Designing a minibinder against a Uma2 family endonuclease

Target, a Uma2 family endonuclease (possibly a single domain): MADTYMLDMFMRILRVVDEHPELTDDIAFETTPHGIVAVSPERPEHGDIVAELLSQLRAGLDAKEATDVRVANEGGFVTAGYRKVPDLYVQHRESAAPFEHGYLQGVGGVWLFVEVTSPSTRAIDLGLTDPVVDPGKPATYAAAGVPLYLVIDRLKGRVLLYSEPTDGSYPAAAVYSVGEKVWLPKPFGFPLDTEPLKAFM

Starting binder: GREELKRKLDRLLSSYPEILEKARRILEKNPEAAYVYVFFHLLKKKKEVEDEDPVKAIQIANLIGEVIEIIDEDFN

Predicted complex (target, then binder):
């Protein structure tokens, strides 16, 4: 494989963007184990799932009077030079890194990232691809110390909750069937009800 | 030189006039930045069509490969 060549070329391209960030002002992109990919709109059912989860997260946090916490479905993150665009994130606002050129420049304050898989993203979201130029989402988030990572696996009808990041990985993963309640640990302390998601799977 | 890079740009983007127009303006100031701009906008075009027209997506992937080669060969 020409892994070294492609890594060098992608790092060179990313360096040019770092020096001239306006070149990508109108493009959201992610780094992935196999290169750079553009982010695109998803099918309506994907958006329905995102909206349902956002609503439940907002309601649960409000019931706990978590007043300085953002729940959002737009935004990108840079951590260790990798760019990721999760479907949802929950973040303590005071701890947020600066927002520059379409990305938060670190994962400061992030309590939870959420991904809803599609056929083209499933392997990346679950960390099932070989890490050529990028370690993938679970490894990237764990290395950054993100406490919780939730994946709605539409293909298999299940929910995976990764937690307790240690030494660059999530050693714990809880697996649920869609339809079950998913208990979010501290700082959340409330369940997500995944029964309504069945309509959008 | 710069004239060769302009000719390559015109050839690559004959089917993408909006990308070409902006890339030409960038090229006047920074040829490497122009080709990186093209790289990302071809990625965007590829993503827009890849589910509906996989043949077109392959054609765009080939153009992206050419852009990478130009970046490698012409901007040491």

All structures and binding outcomes here were computed predictions, not measurements.

Trial 1. The first substitution was K47Q, in helix 3 of the binder, where lysine lay against the target's Ala38 and Ser40. Despite K47Q, the modelled complex held much as before, so the starting design remained the reference. Glutamine hydrogen-bonded to Ser40 and the Ala38 backbone, suggesting that a neutral polar group served as well as a charge.

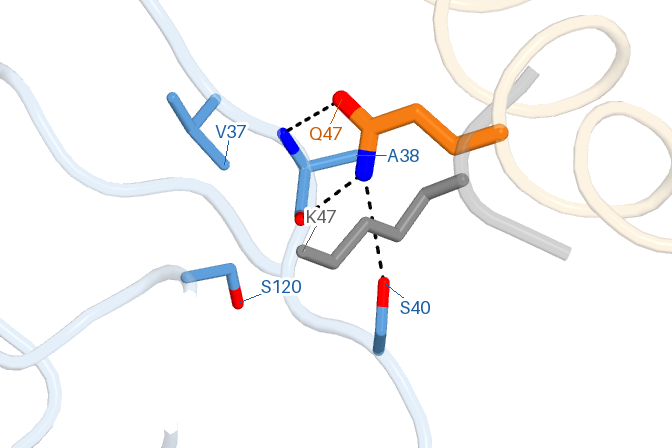
K47Q near the target's Val37, Ala38, Ser40 and Ser120, with the old side chain gray, the new one orange and target residues blue. Here and below, any dashes link polar atoms that lie close in one sampled model; only those that persist from model to model count as bonds in the text.

Trial 2. Next came E32P+F39P+F75Y. Glu32 had a salt bridge to the target's Arg12 and touched Val16, Phe39 met its Phe10, Ile13 and Ile36, and Phe75 made a backbone hydrogen bond with Arg12. With these substitutions, the predicted association deteriorated sharply, and they were dropped. No reliable arrangement emerged. Proline lacks a backbone NH and may have disrupted helix 3.

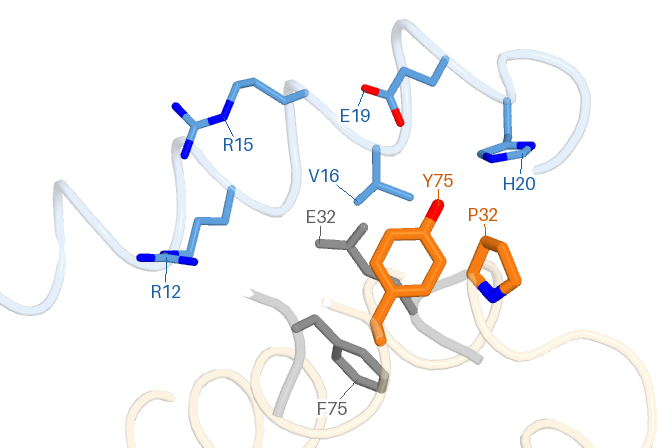
E32P and F75Y near the target's Arg12, Arg15 and Val16.

Trial 3. In E32A+F40W+I71V, Glu32 changed along with two hydrophobic residues. Phe40 sat among the target's Ile13, Val17, Thr24, Phe29 and Ile36, while Ile71, in helix 4, met its Met9, Arg12 and Ile13. Introducing the set brought a steep decline in predicted binding, and the reference stood. The binder's placement became uncertain. Tryptophan may have crowded its pocket, or valine left a gap.

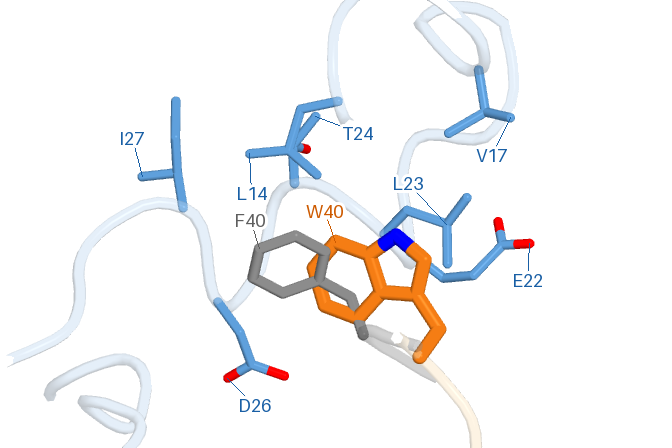
F40W near the target's Val17, Leu23, Thr24 and Ile27.

Trial 4. K44R replaced a helix 3 lysine resting on the target's Ile27. With K44R, the binder was predicted to grip about as well, so lysine stayed. Arginine kept that contact and hydrogen-bonded to the backbone of the target's Asp26. Either long, positive side chain apparently suited this spot.

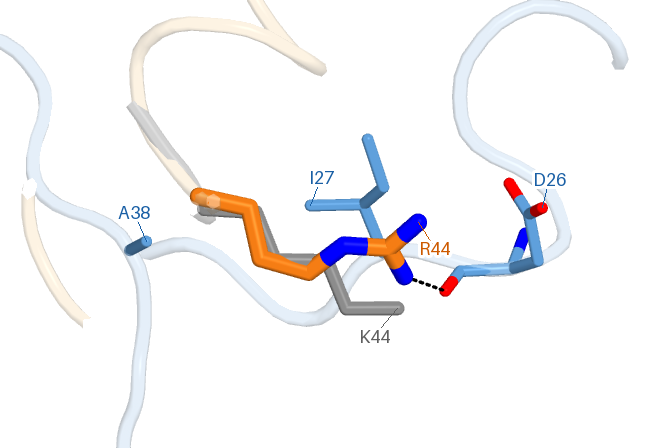
K44R near the target's Asp26, Ile27 and Ala38.

Trial 5. V36H+Y37M+F40Q altered the middle of helix 3. Val36 touched the target's Val16 and Leu23, Tyr37 grazed Leu23, and Phe40 occupied the hydrophobic pocket. Owing to these substitutions, the modelled complex weakened greatly, and none was kept. No dependable structure resulted. Burying polar histidine and glutamine against nonpolar groups was a plausible cost.

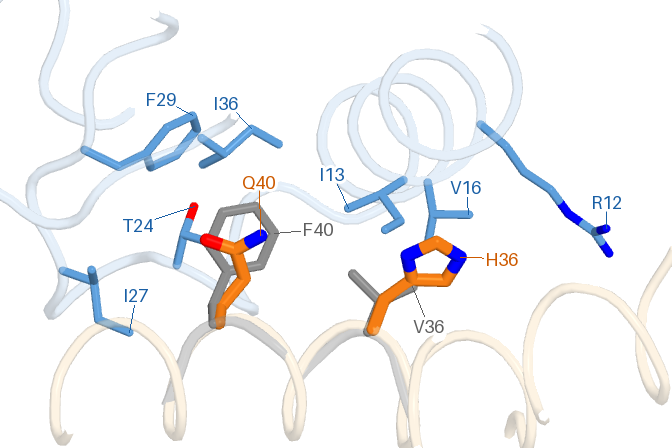
F40Q and V36H, overlaid on the earlier design's pose, near the target's Ile13, Val16, Thr24 and Phe29.

Trial 6. F39W+L43F+I68M changed Phe39 and Leu43, both against the target's Ile36, and helix 4's Ile68, against its Met9. With this set, the predicted association became far poorer, leaving the reference in place. The model gave no trustworthy contacts. Larger rings on neighboring helical turns may have been too much for the space around Ile36.

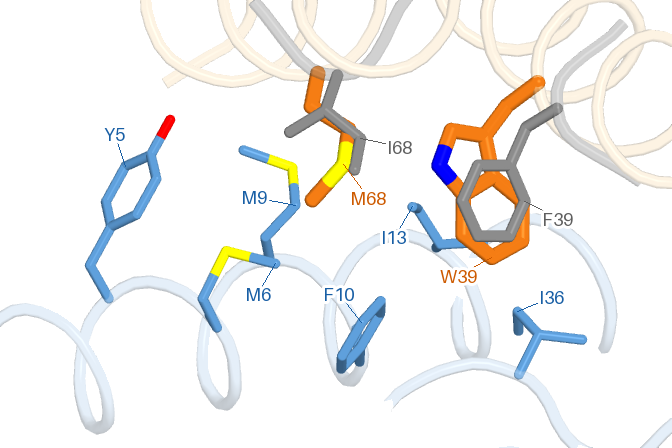
F39W and I68M near the target's Met9, Phe10, Ile13 and Ile36.

Trial 7. V36L+F39Y+I68W enlarged residues facing the target's Val16 and Leu23 (Val36), Phe10, Ile13 and Ile36 (Phe39), and Met9 (Ile68). Introducing them lowered predicted binding, and they were discarded. Trp68 spread over the target's Met6, Met9 and Ile13, and Leu36 traded Leu23 for Ile13, but Tyr39 only brushed Ile36. The binder's Asn30 also lost its hydrogen bond to the target's His20. These losses perhaps outweighed the gains.

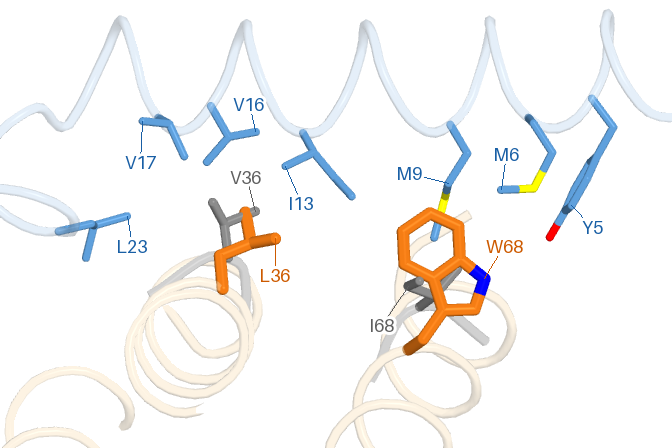
I68W and V36L near the target's Met6, Met9, Ile13 and Val16.

Trial 8. Y37H+L43Y+F75W changed residues beside the target's Leu23, Ile36 and Arg12, respectively. With these, the binder was predicted to grip far worse, and the reference was retained. No convincing complex formed in the model. As in trial 6, a ring at position 43 was a suspect, though it was never tested alone.

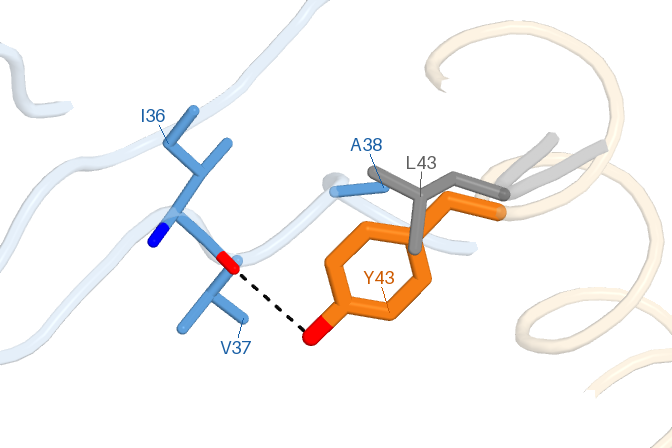
L43Y near the target's Ile36, Val37 and Ala38.

Trial 9. E32K reversed the charge of the residue paired with the target's Arg12. The modelled complex stayed about as stable under E32K, which was not adopted. Lysine still touched the target's Val16, while the binder's Asp72 took up a salt bridge with Arg12. The original pairing therefore seemed replaceable.

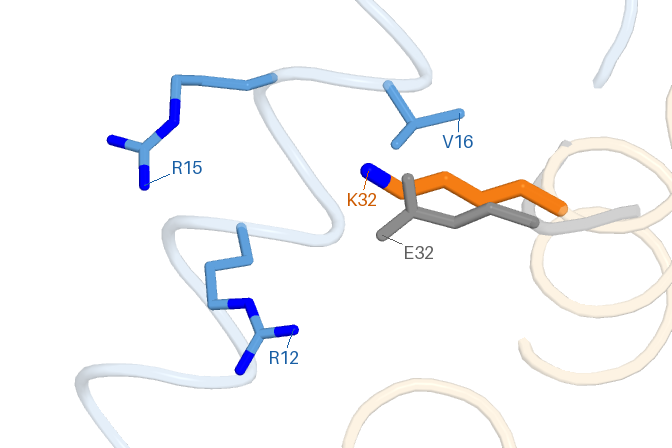
E32K near the target's Arg12, Arg15 and Val16.

Trial 10. I68Y placed a ring where isoleucine had touched the target's Met9. With I68Y, the predicted association improved, and this design became the reference. Tyrosine kept Met9 and also reached the target's Ile13, probably covering more hydrophobic surface. Tryptophan had reached it too in trial 7, but its companion substitutions obscured its effect.

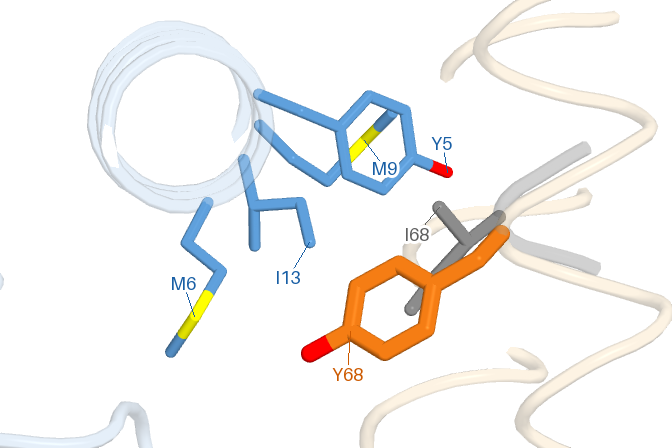
I68Y near the target's Tyr5, Met6, Met9 and Ile13.

Trial 11. F75A removed a ring near the binder's C terminus, from the residue with a backbone hydrogen bond to the target's Arg12. Introducing F75A produced no real shift in predicted binding, so phenylalanine stayed. Alanine rested against Arg12 without that bond, implying that neither ring nor bond contributed much.

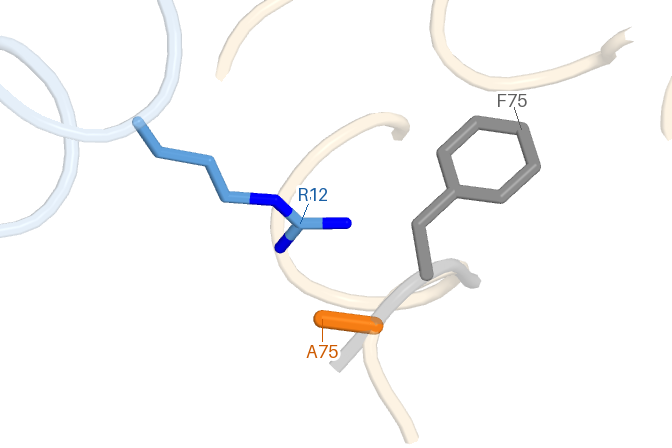
F75A beside the target's Arg12.

Trial 12. F40M+V55T+A61G combined a change to the pocket residue Phe40 with two at helix 4 positions lacking lasting target contact. With this set, the binder was predicted to grip better, and it became the reference. Met40 kept the target's Val17, Thr24, Phe29 and Ile36 but left Ile13, and the binder's Lys44 gained a salt bridge to the target's Asp26. Thr55 and Gly61 remained off the interface. Flexible, nonpolar methionine may have fitted the pocket more comfortably, but its share was not isolated.

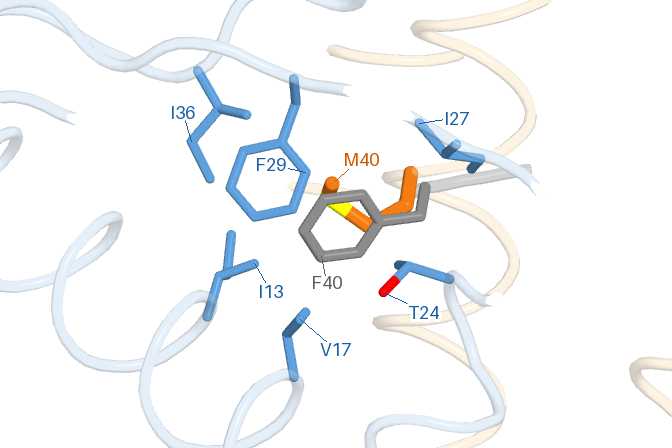
F40M among the target's Ile13, Val17, Thr24, Phe29 and Ile36.

Trial 13. E32N+E48L+I71T changed Glu32, still paired with the target's Arg12, Glu48, which grazed its Pro41, and Ile71, on its Met9 and Ile13. Owing to this set, the modelled complex weakened, and the reference stood. Leu48 settled onto Pro41, but Asn32 lacked the salt bridge and Thr71 lost Ile13. Given trial 9, the smaller, polar residue at 71 seemed the likelier cause.

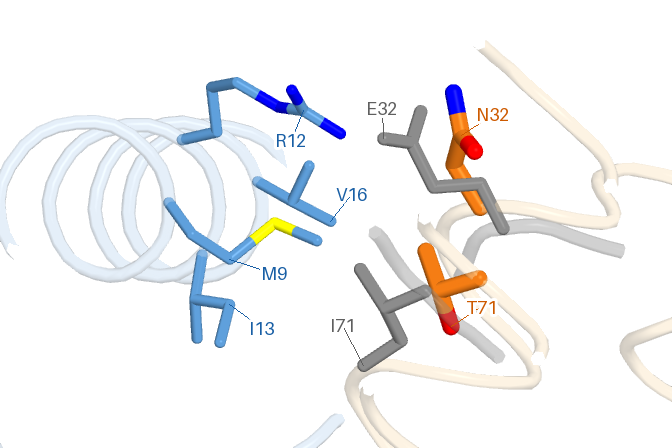
I71T and E32N near the target's Met9, Arg12, Ile13 and Val16.

Trial 14. I71V alone trimmed a methyl group from the residue against the target's Met9 and Ile13. With I71V, the predicted association deteriorated severely, so isoleucine stayed. Valine touched Met9 and Arg12 but missed Ile13, and the binder shifted, separating its Met40 from the target's Thr24 and Ile36. Isoleucine's reach probably helped seat the whole interface, which could also account for trial 3.

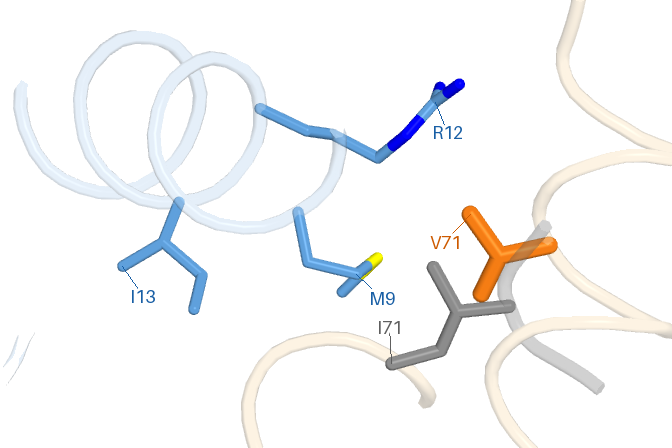
I71V near the target's Met9, Arg12 and Ile13.

Trial 15. In Y37R+E50D+Y68R, Tyr37 had rested on the target's Leu23, Glu50 had hydrogen-bonded to its Ser120, and Tyr68 had covered its Met6, Met9 and Phe10 in the reference. Introducing these caused a large decline in predicted binding, and they were dropped. The binder's position could not be modelled reliably. Charged arginines probably suited those hydrophobic surfaces poorly.

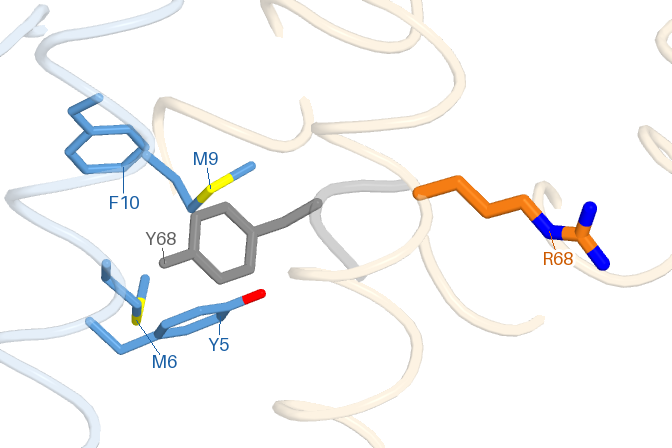
Y68R near the target's Tyr5, Met6, Met9 and Phe10.

Trial 16. N30F+D51E+E52L altered the interface's edges. The loop residue Asn30 now only skimmed the target's His20, Asp51 met its Pro119 and the Ser120 backbone, and Glu52 brushed its Arg43. With these, the binder was predicted to grip about the same, and none was kept. Phe30 lay against His20 and Glu51 added a hydrogen bond to Ser120, while Leu52 had no stable partner. Such peripheral exchanges may have been minor or cancelled out.

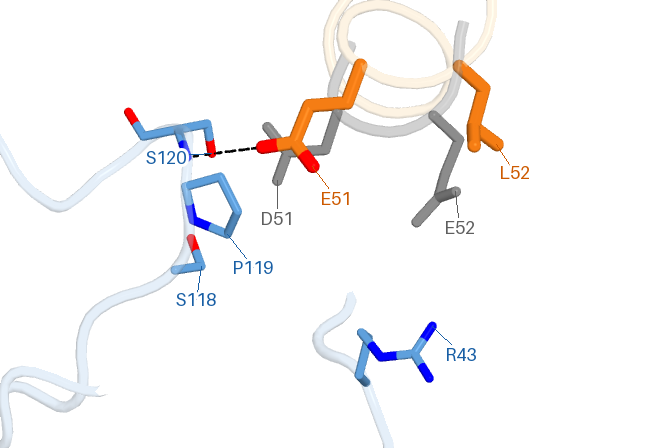
D51E and E52L near the target's Arg43, Pro119 and Ser120.

Trial 17. Y16F+E32V+K46Y changed the binder's Tyr16 and Lys46, neither in steady contact with the target, and Glu32, which met the target's Arg12 and Val16. Owing to this set, the modelled complex strengthened, and it became the reference. Val32 had no salt bridge and scarcely reached Val16, while Phe16 and Tyr46 stayed off the interface. The contacts did not explain the gain.

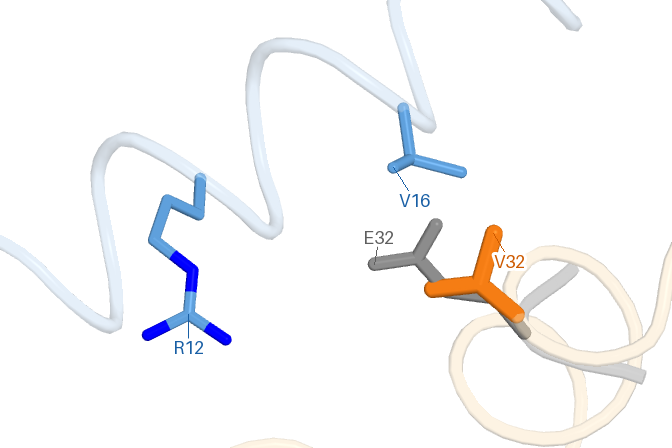
E32V near the target's Arg12 and Val16.

That design was the best overall, predicted to bind far better than the start. It carried Y16F+E32V+F40M+K46Y+V55T+A61G+I68Y.

Final binder: GREELKRKLDRLLSSFPEILEKARRILEKNPVAAYVYVFMHLLKKYKEVEDEDPTKAIQIGNLIGEVYEIIDEDFN

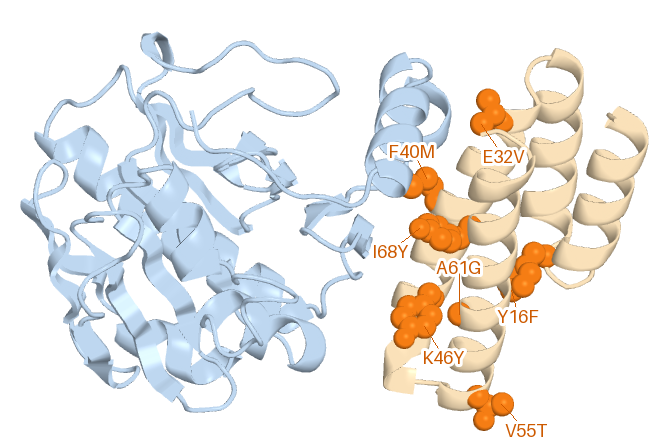
The final complex, with the target pale blue, the binder pale orange and side chains differing from the start as orange spheres.

The predictions favored a closely fitted hydrophobic face on helices 3 and 4. The clearest evidence, from single substitutions, supported tyrosine at binder position 68, over the target's Met9 and Phe10, and isoleucine at 71, reaching its Ile13. The best design also placed methionine at 40 in the pocket lined by the target's Val17, Thr24, Phe29 and Ile36, with Val36, Tyr37, Phe39 and Leu43 covering nearby nonpolar surface. At the rim, the binder's His41 and Lys44 made polar contacts with the target's Asp26. Position 44 also accepted arginine, 47 glutamine and 75 alanine, and 32 needed no negative charge.

The predictions disfavored shortening Ile71. On the weaker evidence of combined substitutions, they also argued against prolines in helix 3, polar or charged groups on the hydrophobic face, and bulkier residues at 39, 40 and 43.